# Fitting a minibinder to a Copia-like domain from Cuscuta campestris

The surface covered by this binder is mostly helical, with greasy leucine, valine and aromatic side chains, a pair of arginines, and loops bearing aspartates. It belongs to a retrotransposon Copia-like N-terminal domain-containing protein from Cuscuta campestris.

Target sequence: MAAQSSDPMNRLPTGLKLFIRNLQSLTPVKLDDTNYPSWSATVRANLIAHRLLGYVDGSEVPPPPLVVDEKAAAPGKDELPVMKPNPAYDSWVLVDAQIRACLLAIVSPTV

Starting binder, 79 residues long: SNPNEIELEVPMYKDGGMIFKIRFKDNTLILKLSADGKAAELYYDDPEDPKKRIKKRSKKISEIKELFFAIYGEFLEEQ

This is the structural model for those sequences.
């Protein structure tokens, strides 16, 4: 249950780890000619249950990639503020990428 | 963006349809799964070789998936 200290997976949100585990456990059948409506409904239900559907339907808008660096010296006259990477954007991208990878994996033609 | 990196996008249509769009080295590979579950569509474009362009739709989703993953597998080998 607890994240392991040196495992790169420790950097993923716990809810995403649970989503990945649950979806793979609950939808073991890969997409094929006979199961798409059931497969699609199951995938959608799991995305909703873990509050992840917005990443796929577009309603989860990403945070801005850059934010003002409040620790930098204030900009001078006619200067643009100093910007830094937004950690919230990096987190959003990680979640988004993992959902996409998981969905592609369960589309795969075989086990 | 890094041209040697495979980029994957998965939007969901209303009513449960999905598009899997992959970009790699200016190639575009798209798998579209219809919302009614009865058909799949594949689009592949290699701008350096128009003869390799594929637009295929089939009621046999497995045929479209196999072609999609064959091409995607080639991208993975080149990455």
């Amino acid at each position: 249950m607890a994240a392991q200290s040196s495992d790169p997976m420790n950097r993923l949100p716990t809810g995403l780890k649970l989503f990945i585990r649950n979806l793979q456990s609950l939808t073991p059948v890969k997409l094929d000619d006979t199961n798409y409506p059931s497969w699609s409904a199951t995938v959608r239900a799991n995305l909703i249950a873990h509050r992840l559907l917005g990443y796929v339907d577009g309603s989860e808008v990403p945070p801005p990639p850059l934010v003002v660096d409040e620790k930098a010296a204030a900009p001078g006259k006619d200067e643009l503020p100093v910007m830094k990477p937004n950690p919230a954007y990096d987190s959003w991208v990680l979640v988004d990428a993992q959902i996409r990878a998981c969905l592609l994996a369960i589309v795969s033609p075989t086990v | 963006s890094n041209p040697n990196e495979i980029e994957l996008e998965v939007p969901m249509y209303k009513d449960g349809g999905m598009i899997f769009k992959i970009r790699f080295k200016d190639n575009t590979l798209i798998l579209k799964l219809s919302a009614d579950g009865k058909a799949a569509e594949l689009y592949y474009d290699d701008p350096e070789d128009p003869k390799k362009r594929i637009k295929k739709r089939s009621k046999k989703i497995s045929e479209i998936k196999e072609l999609f993953f064959a091409i995607y597998g080639e991208f993975l080998e080149e990455q």

All structures here were computed, and every verdict on binding is a prediction from scoring a modeled interface, not a measurement. A script made each mutant from the best design so far, called the incumbent. The first incumbent was the starting binder, which could not be placed on the target with confidence.

1. L8E and G16D put acidic side chains into the binder's first and second strands, where neither original residue had a reliable contact. Predicted binding was weaker, and the starting design stayed. The mutant's placement was also uncertain, so contacts could not explain the loss.

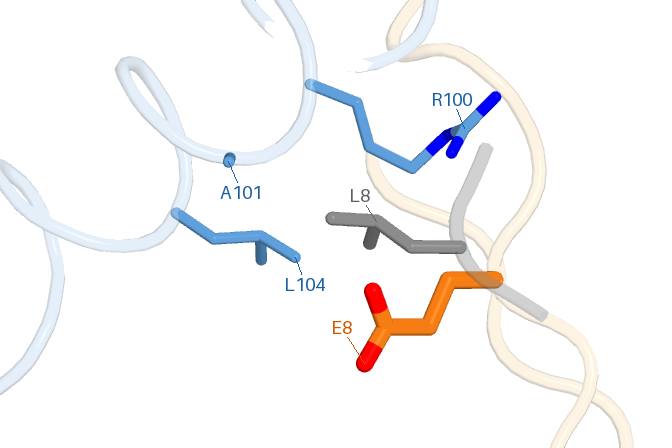
L8E is shown with the old side chain in gray, the new one in orange, and target residues R100, A101 and L104 in blue. Throughout, dashed lines are the polar contacts of just the one model drawn; the description keeps to bonds found in a majority of the models.

2. V10I enlarged a side chain in the first strand, while F20L removed an aromatic ring from the second. Neither position had an established partner. The mutant was inferior by the score and was dropped, again with no dependable structure to show why.

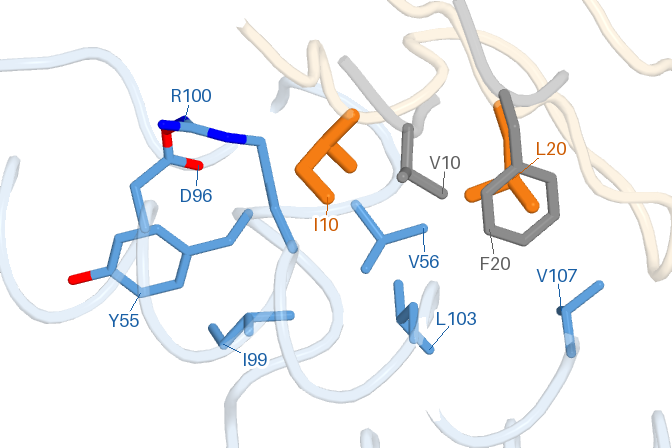
V10I and F20L are shown with target residues including V56, R100, L103 and V107.

3. F20A cut the same ring back to a methyl group, and K65E reversed a charge in the binder's helix. What the old residues touched was still unknown. The pair was predicted to bind more weakly than the incumbent, and its position on the target remained unresolved.

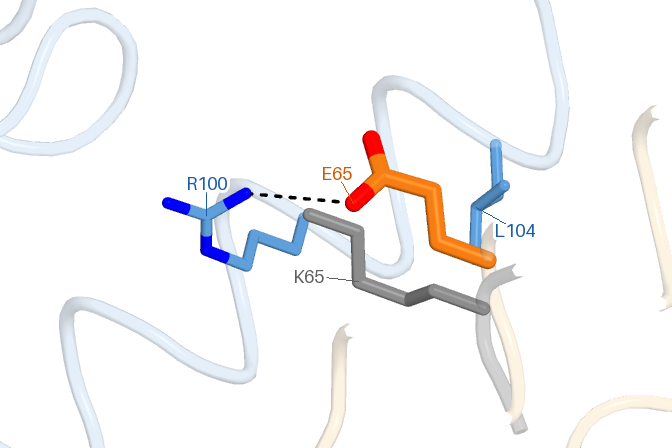
K65E is shown near target R100 and L104, with the old binder laid onto the new pose.

4. M12F placed a ring in the first strand, and K21E reversed a charge in the second, at positions with no known contacts. Predicted binding was far stronger, and this mutant became the incumbent. The binder now had a defined seat: F12 lay against target V43, R44, L47 and V56, and its backbone hydrogen-bonded to that of V56. E21 made no consistent contact. A rigid ring filling a largely hydrophobic patch is the likelier explanation, although the mutations were not tested separately.

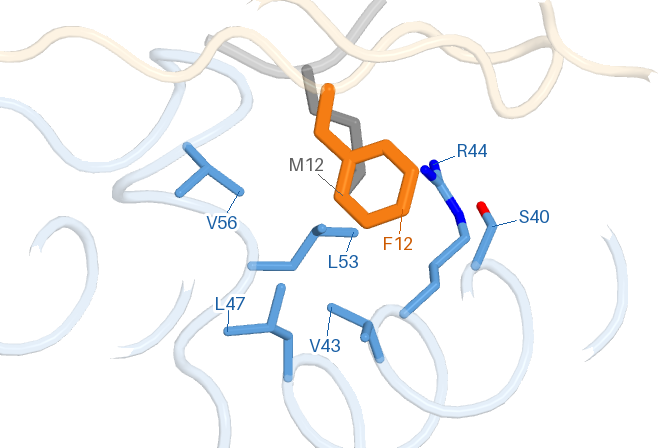
M12F is shown among target S40, V43, R44, L47, L53 and V56.

5. V10I came up again, now with M18R. Binder V10 had rested on target R100 and L103, while M18 lay against W39 and made a backbone hydrogen bond to Y36. The mutant was far inferior by the score and could no longer be placed reliably. A charge may have been unwelcome beside W39, or isoleucine may have crowded its neighbors.

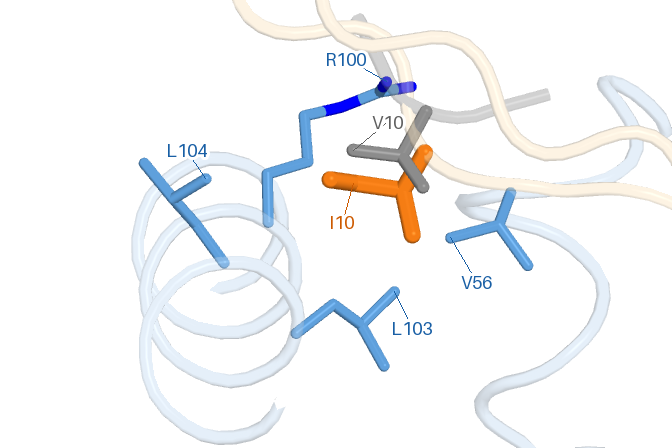
V10I is shown on the earlier design's pose with target V56, R100, L103 and L104.

6. F20Y added a hydroxyl to a ring that touched target L103, L104 and V107. I61M replaced a helix residue that contacted target L31 and Y36 and made a backbone hydrogen bond to D33. Together they were predicted to destabilize the complex greatly, and no credible arrangement emerged. Burying a hydroxyl among hydrocarbons could be costly, as could trading a compact isoleucine for a flexible methionine.

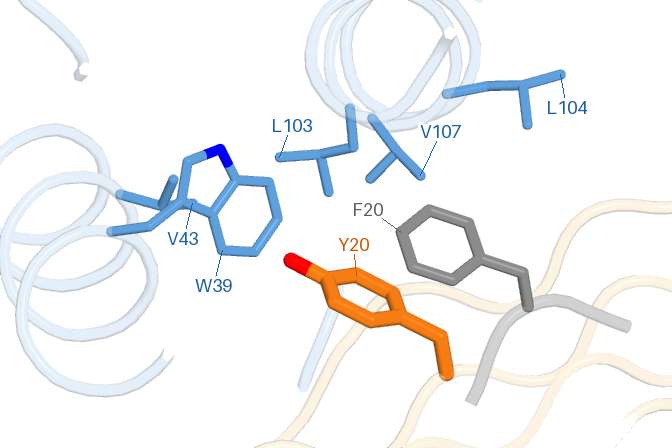
F20Y is overlaid on the earlier pose beside target W39, V43, L103, L104 and V107.

7. M18I changed the binder's contact with target W39, and F69L shrank a helix residue spanning target L104, V107, S108 and P109. Predicted binding was much weaker, and the binder's location became uncertain. Both replacements were hydrophobic, which suggests that shape and reach mattered at one or both sites.

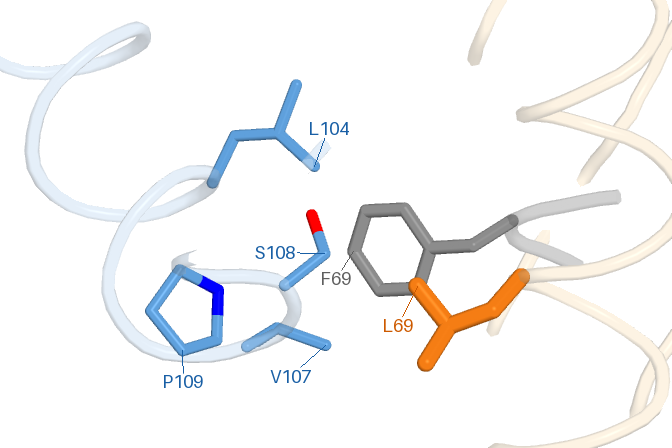
F69L is shown with target L104, V107, S108 and P109.

8. S34T altered a loop residue that grazed target Y36, while F68M removed a helix ring lying on target L104. This mutant was predicted to bind far more weakly and gave no trustworthy interface. Losing the flat ring is a plausible cause, though threonine might also have disturbed the loop.

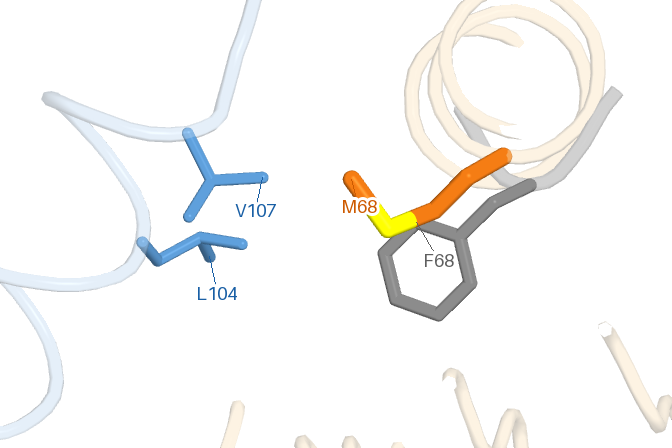
F68M is shown beside target L104 and V107.

9. F12W enlarged the ring seated among target V43, R44, L47 and V56, and M18V shortened the side chain on target W39. By the score, the result was far inferior, with no settled placement. Tryptophan may have been too bulky, or valine too short. Every mutant that replaced M18 fared badly, but each carried a second mutation.

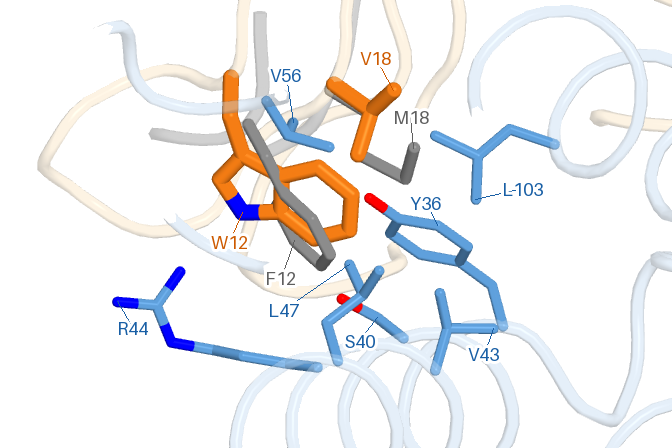
F12W and M18V are shown with target residues including Y36, V43, R44, L47 and V56.

10. S62M and Y72R both changed the helix, where S62 had hydrogen-bonded to target D33 and Y72 had leaned on target L104. Predicted binding became much weaker, and new contacts could not be assigned. Methionine cannot offer an aspartate the hydroxyl that serine does, and arginine is a poor cover for leucine, so either could have been responsible.

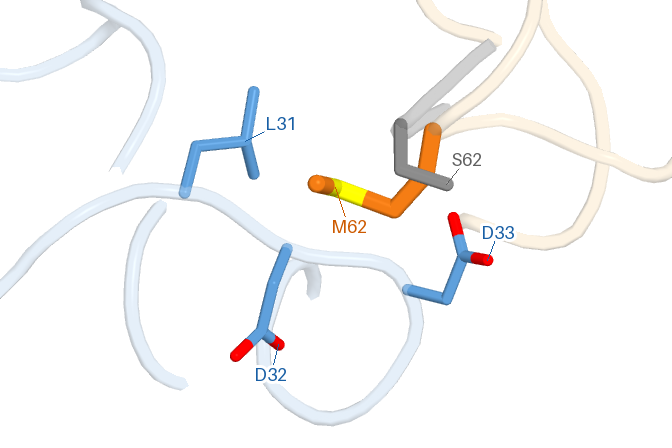
S62M is shown next to target L31, D32 and D33.

11. G16L added a side chain where the binder's backbone hydrogen-bonded to target Y36 and S40. F68Y added a hydroxyl to a ring on target L104. The mutations were predicted to destabilize the complex severely, leaving its geometry in doubt. Glycine may have allowed a close approach that leucine blocked, though the hydroxyl could also have hurt.

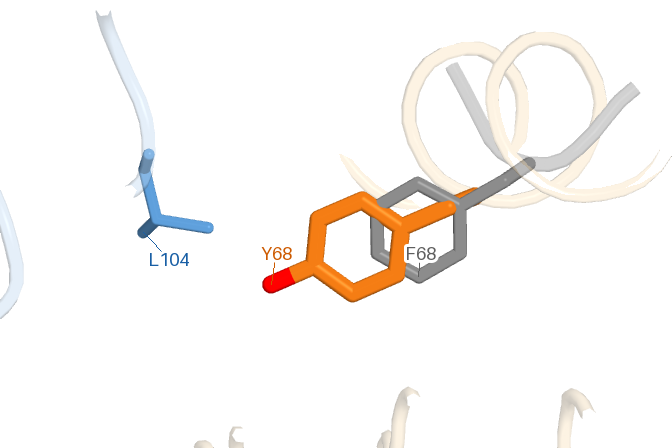
F68Y is shown with target L104.

12. L8Q made a strand residue polar where it had touched target R100 and L104. A35L enlarged a loop residue that only brushed target Y36 and P37. The mutant was far inferior by the score and lacked a convincing fit. Lost hydrophobic contact and crowding at the loop are both reasonable guesses.

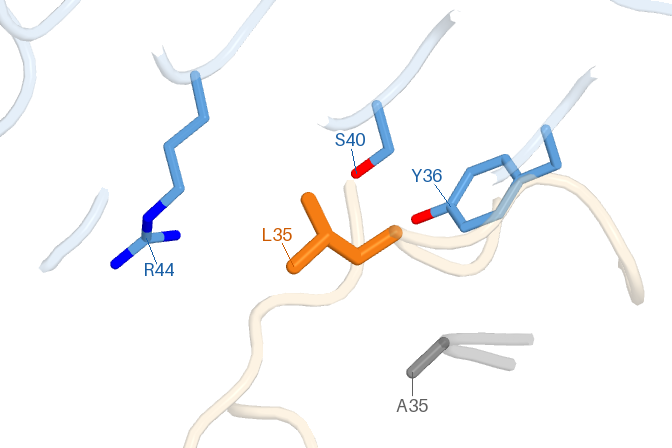
A35L is shown on the earlier pose with target Y36, S40 and R44.

13. Y13P replaced a strand residue whose backbone hydrogen-bonded to target R44, and S34Y enlarged the serine at the edge of target Y36. Predicted binding was essentially unchanged, so the incumbent stayed. P13 only skimmed R44, and Y34 only skimmed Y36. Binder F12 lost its contact with V43 and its hydrogen bond to V56, while binder K60 left target D33. Either these contacts were dispensable or something offset their loss.

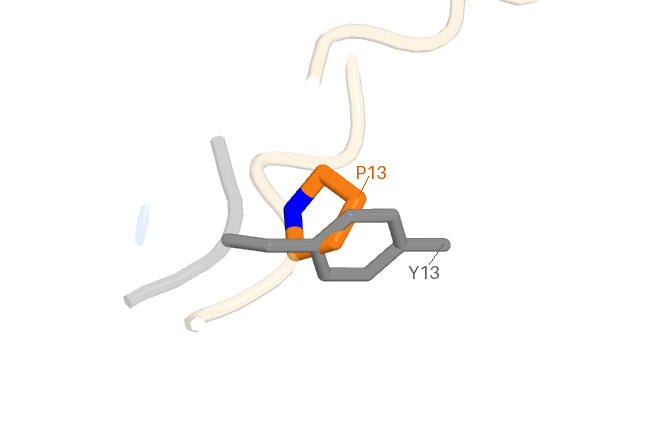
Y13P is shown with no target residue close enough to be drawn.

14. P11L was paired with S34Y. The old proline had made only glancing contact with target V56, as had the serine with target Y36. This mutant was predicted to bind far more tightly and became the incumbent. L11 rested against target D57, while Y34 still hardly reached Y36. Binder V10 exchanged target L103 for V56, and K60 again left D33. Removing proline may have let the first strand settle against the target. S34Y had brought no net gain alongside Y13P, which points toward P11L without isolating it.

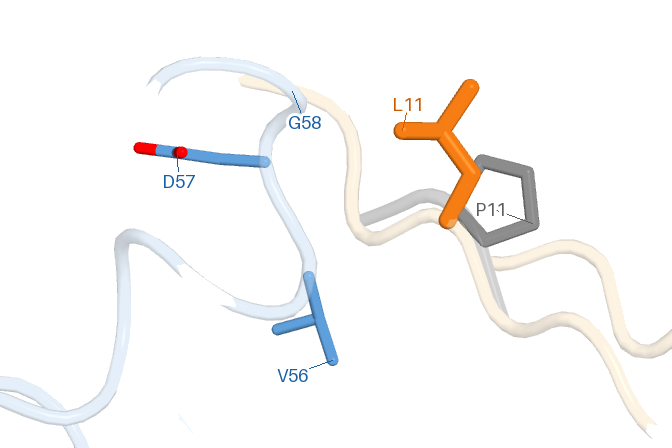
P11L is shown beside target V56, D57 and G58.

15. G16L returned with F69S. The glycine had hydrogen-bonded to target Y36 and S40, and the phenylalanine had covered target L104, V107 and S108. Predicted binding was far weaker than the new incumbent's, with no reliable placement. Both G16L mutants thus fared badly, consistent with a need for glycine, although this one also gave up a large hydrophobic contact.

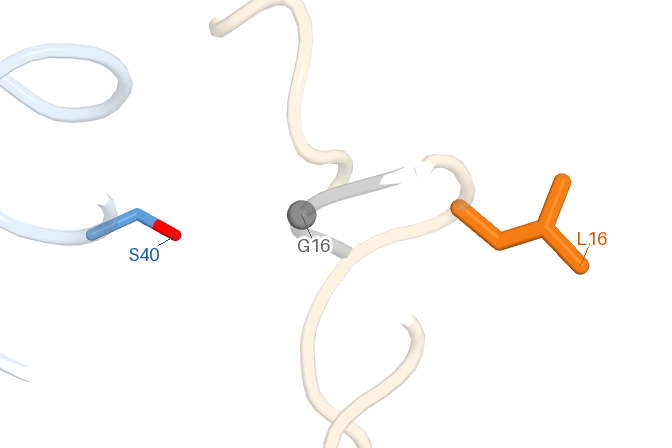
G16L is overlaid on the earlier pose near target S40.

16. L33W enlarged a residue in the binder's third strand that touched target Y36, and F69N replaced the ring on target L104, V107 and S108. The mutant was inferior by the score and was not kept, though its interface stayed defined. W33 reached target L31, D32, Y36 and V107, N69 hydrogen-bonded to S108, and binder F68 also gained contact with S108. However, binder I61 lost its hold on L31, D33 and Y36. Tryptophan may have displaced I61, and the new hydrogen bond may not have repaid the loss of the ring.

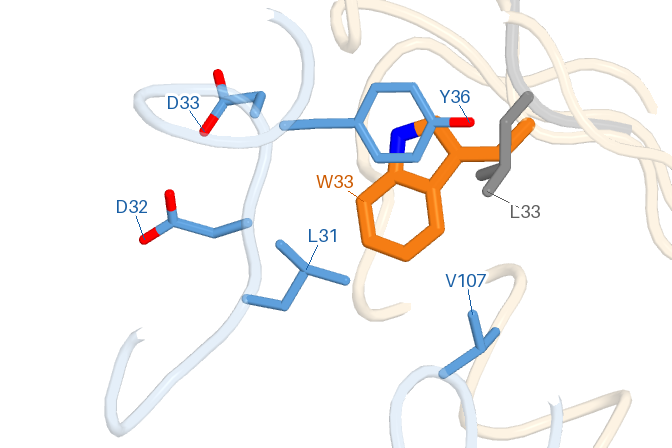
Binder mutation L33W is shown with target L31, D32, D33, Y36 and V107.

The best design overall was mutant 14, which carried M12F and K21E together with P11L and S34Y. It was far superior to the start by the score, and its interface was modeled with confidence.

Final binder: SNPNEIELEVLFYKDGGMIFEIRFKDNTLILKLYADGKAAELYYDDPEDPKKRIKKRSKKISEIKELFFAIYGEFLEEQ

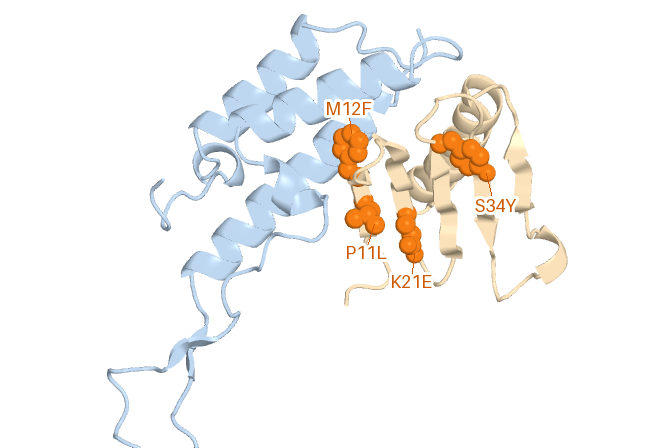
The final complex is shown with the target in pale blue, the binder in pale orange, and side chains that differ from the start as orange spheres.

For this target, the predictions favored a hydrophobic first strand, with phenylalanine at binder position 12 against target V43, R44, L47 and V56, and leucine in place of proline at 11. Binder L8 and V10 lay against target R100, which also formed a salt bridge with E9. In the second strand, they favored glycine at 16 for backbone bonds to target Y36 and S40, methionine at 18 on W39, and phenylalanine at 20 on L103, L104 and V107.

In the binder's helix, the favored arrangement gathered aromatic F68, F69 and Y72 around target L104. I61 covered target L31 and Y36, the small polar S62 bonded to D33, and K65 reached the backbones of L31 and V107. Because mutations came in pairs, these individual preferences remain inferences. On that evidence, the changes to avoid are polar groups on the hydrophobic face, loss of its aromatic rings, and extra bulk at binder positions 12, 16 and 33, even where a larger residue would touch more of the target.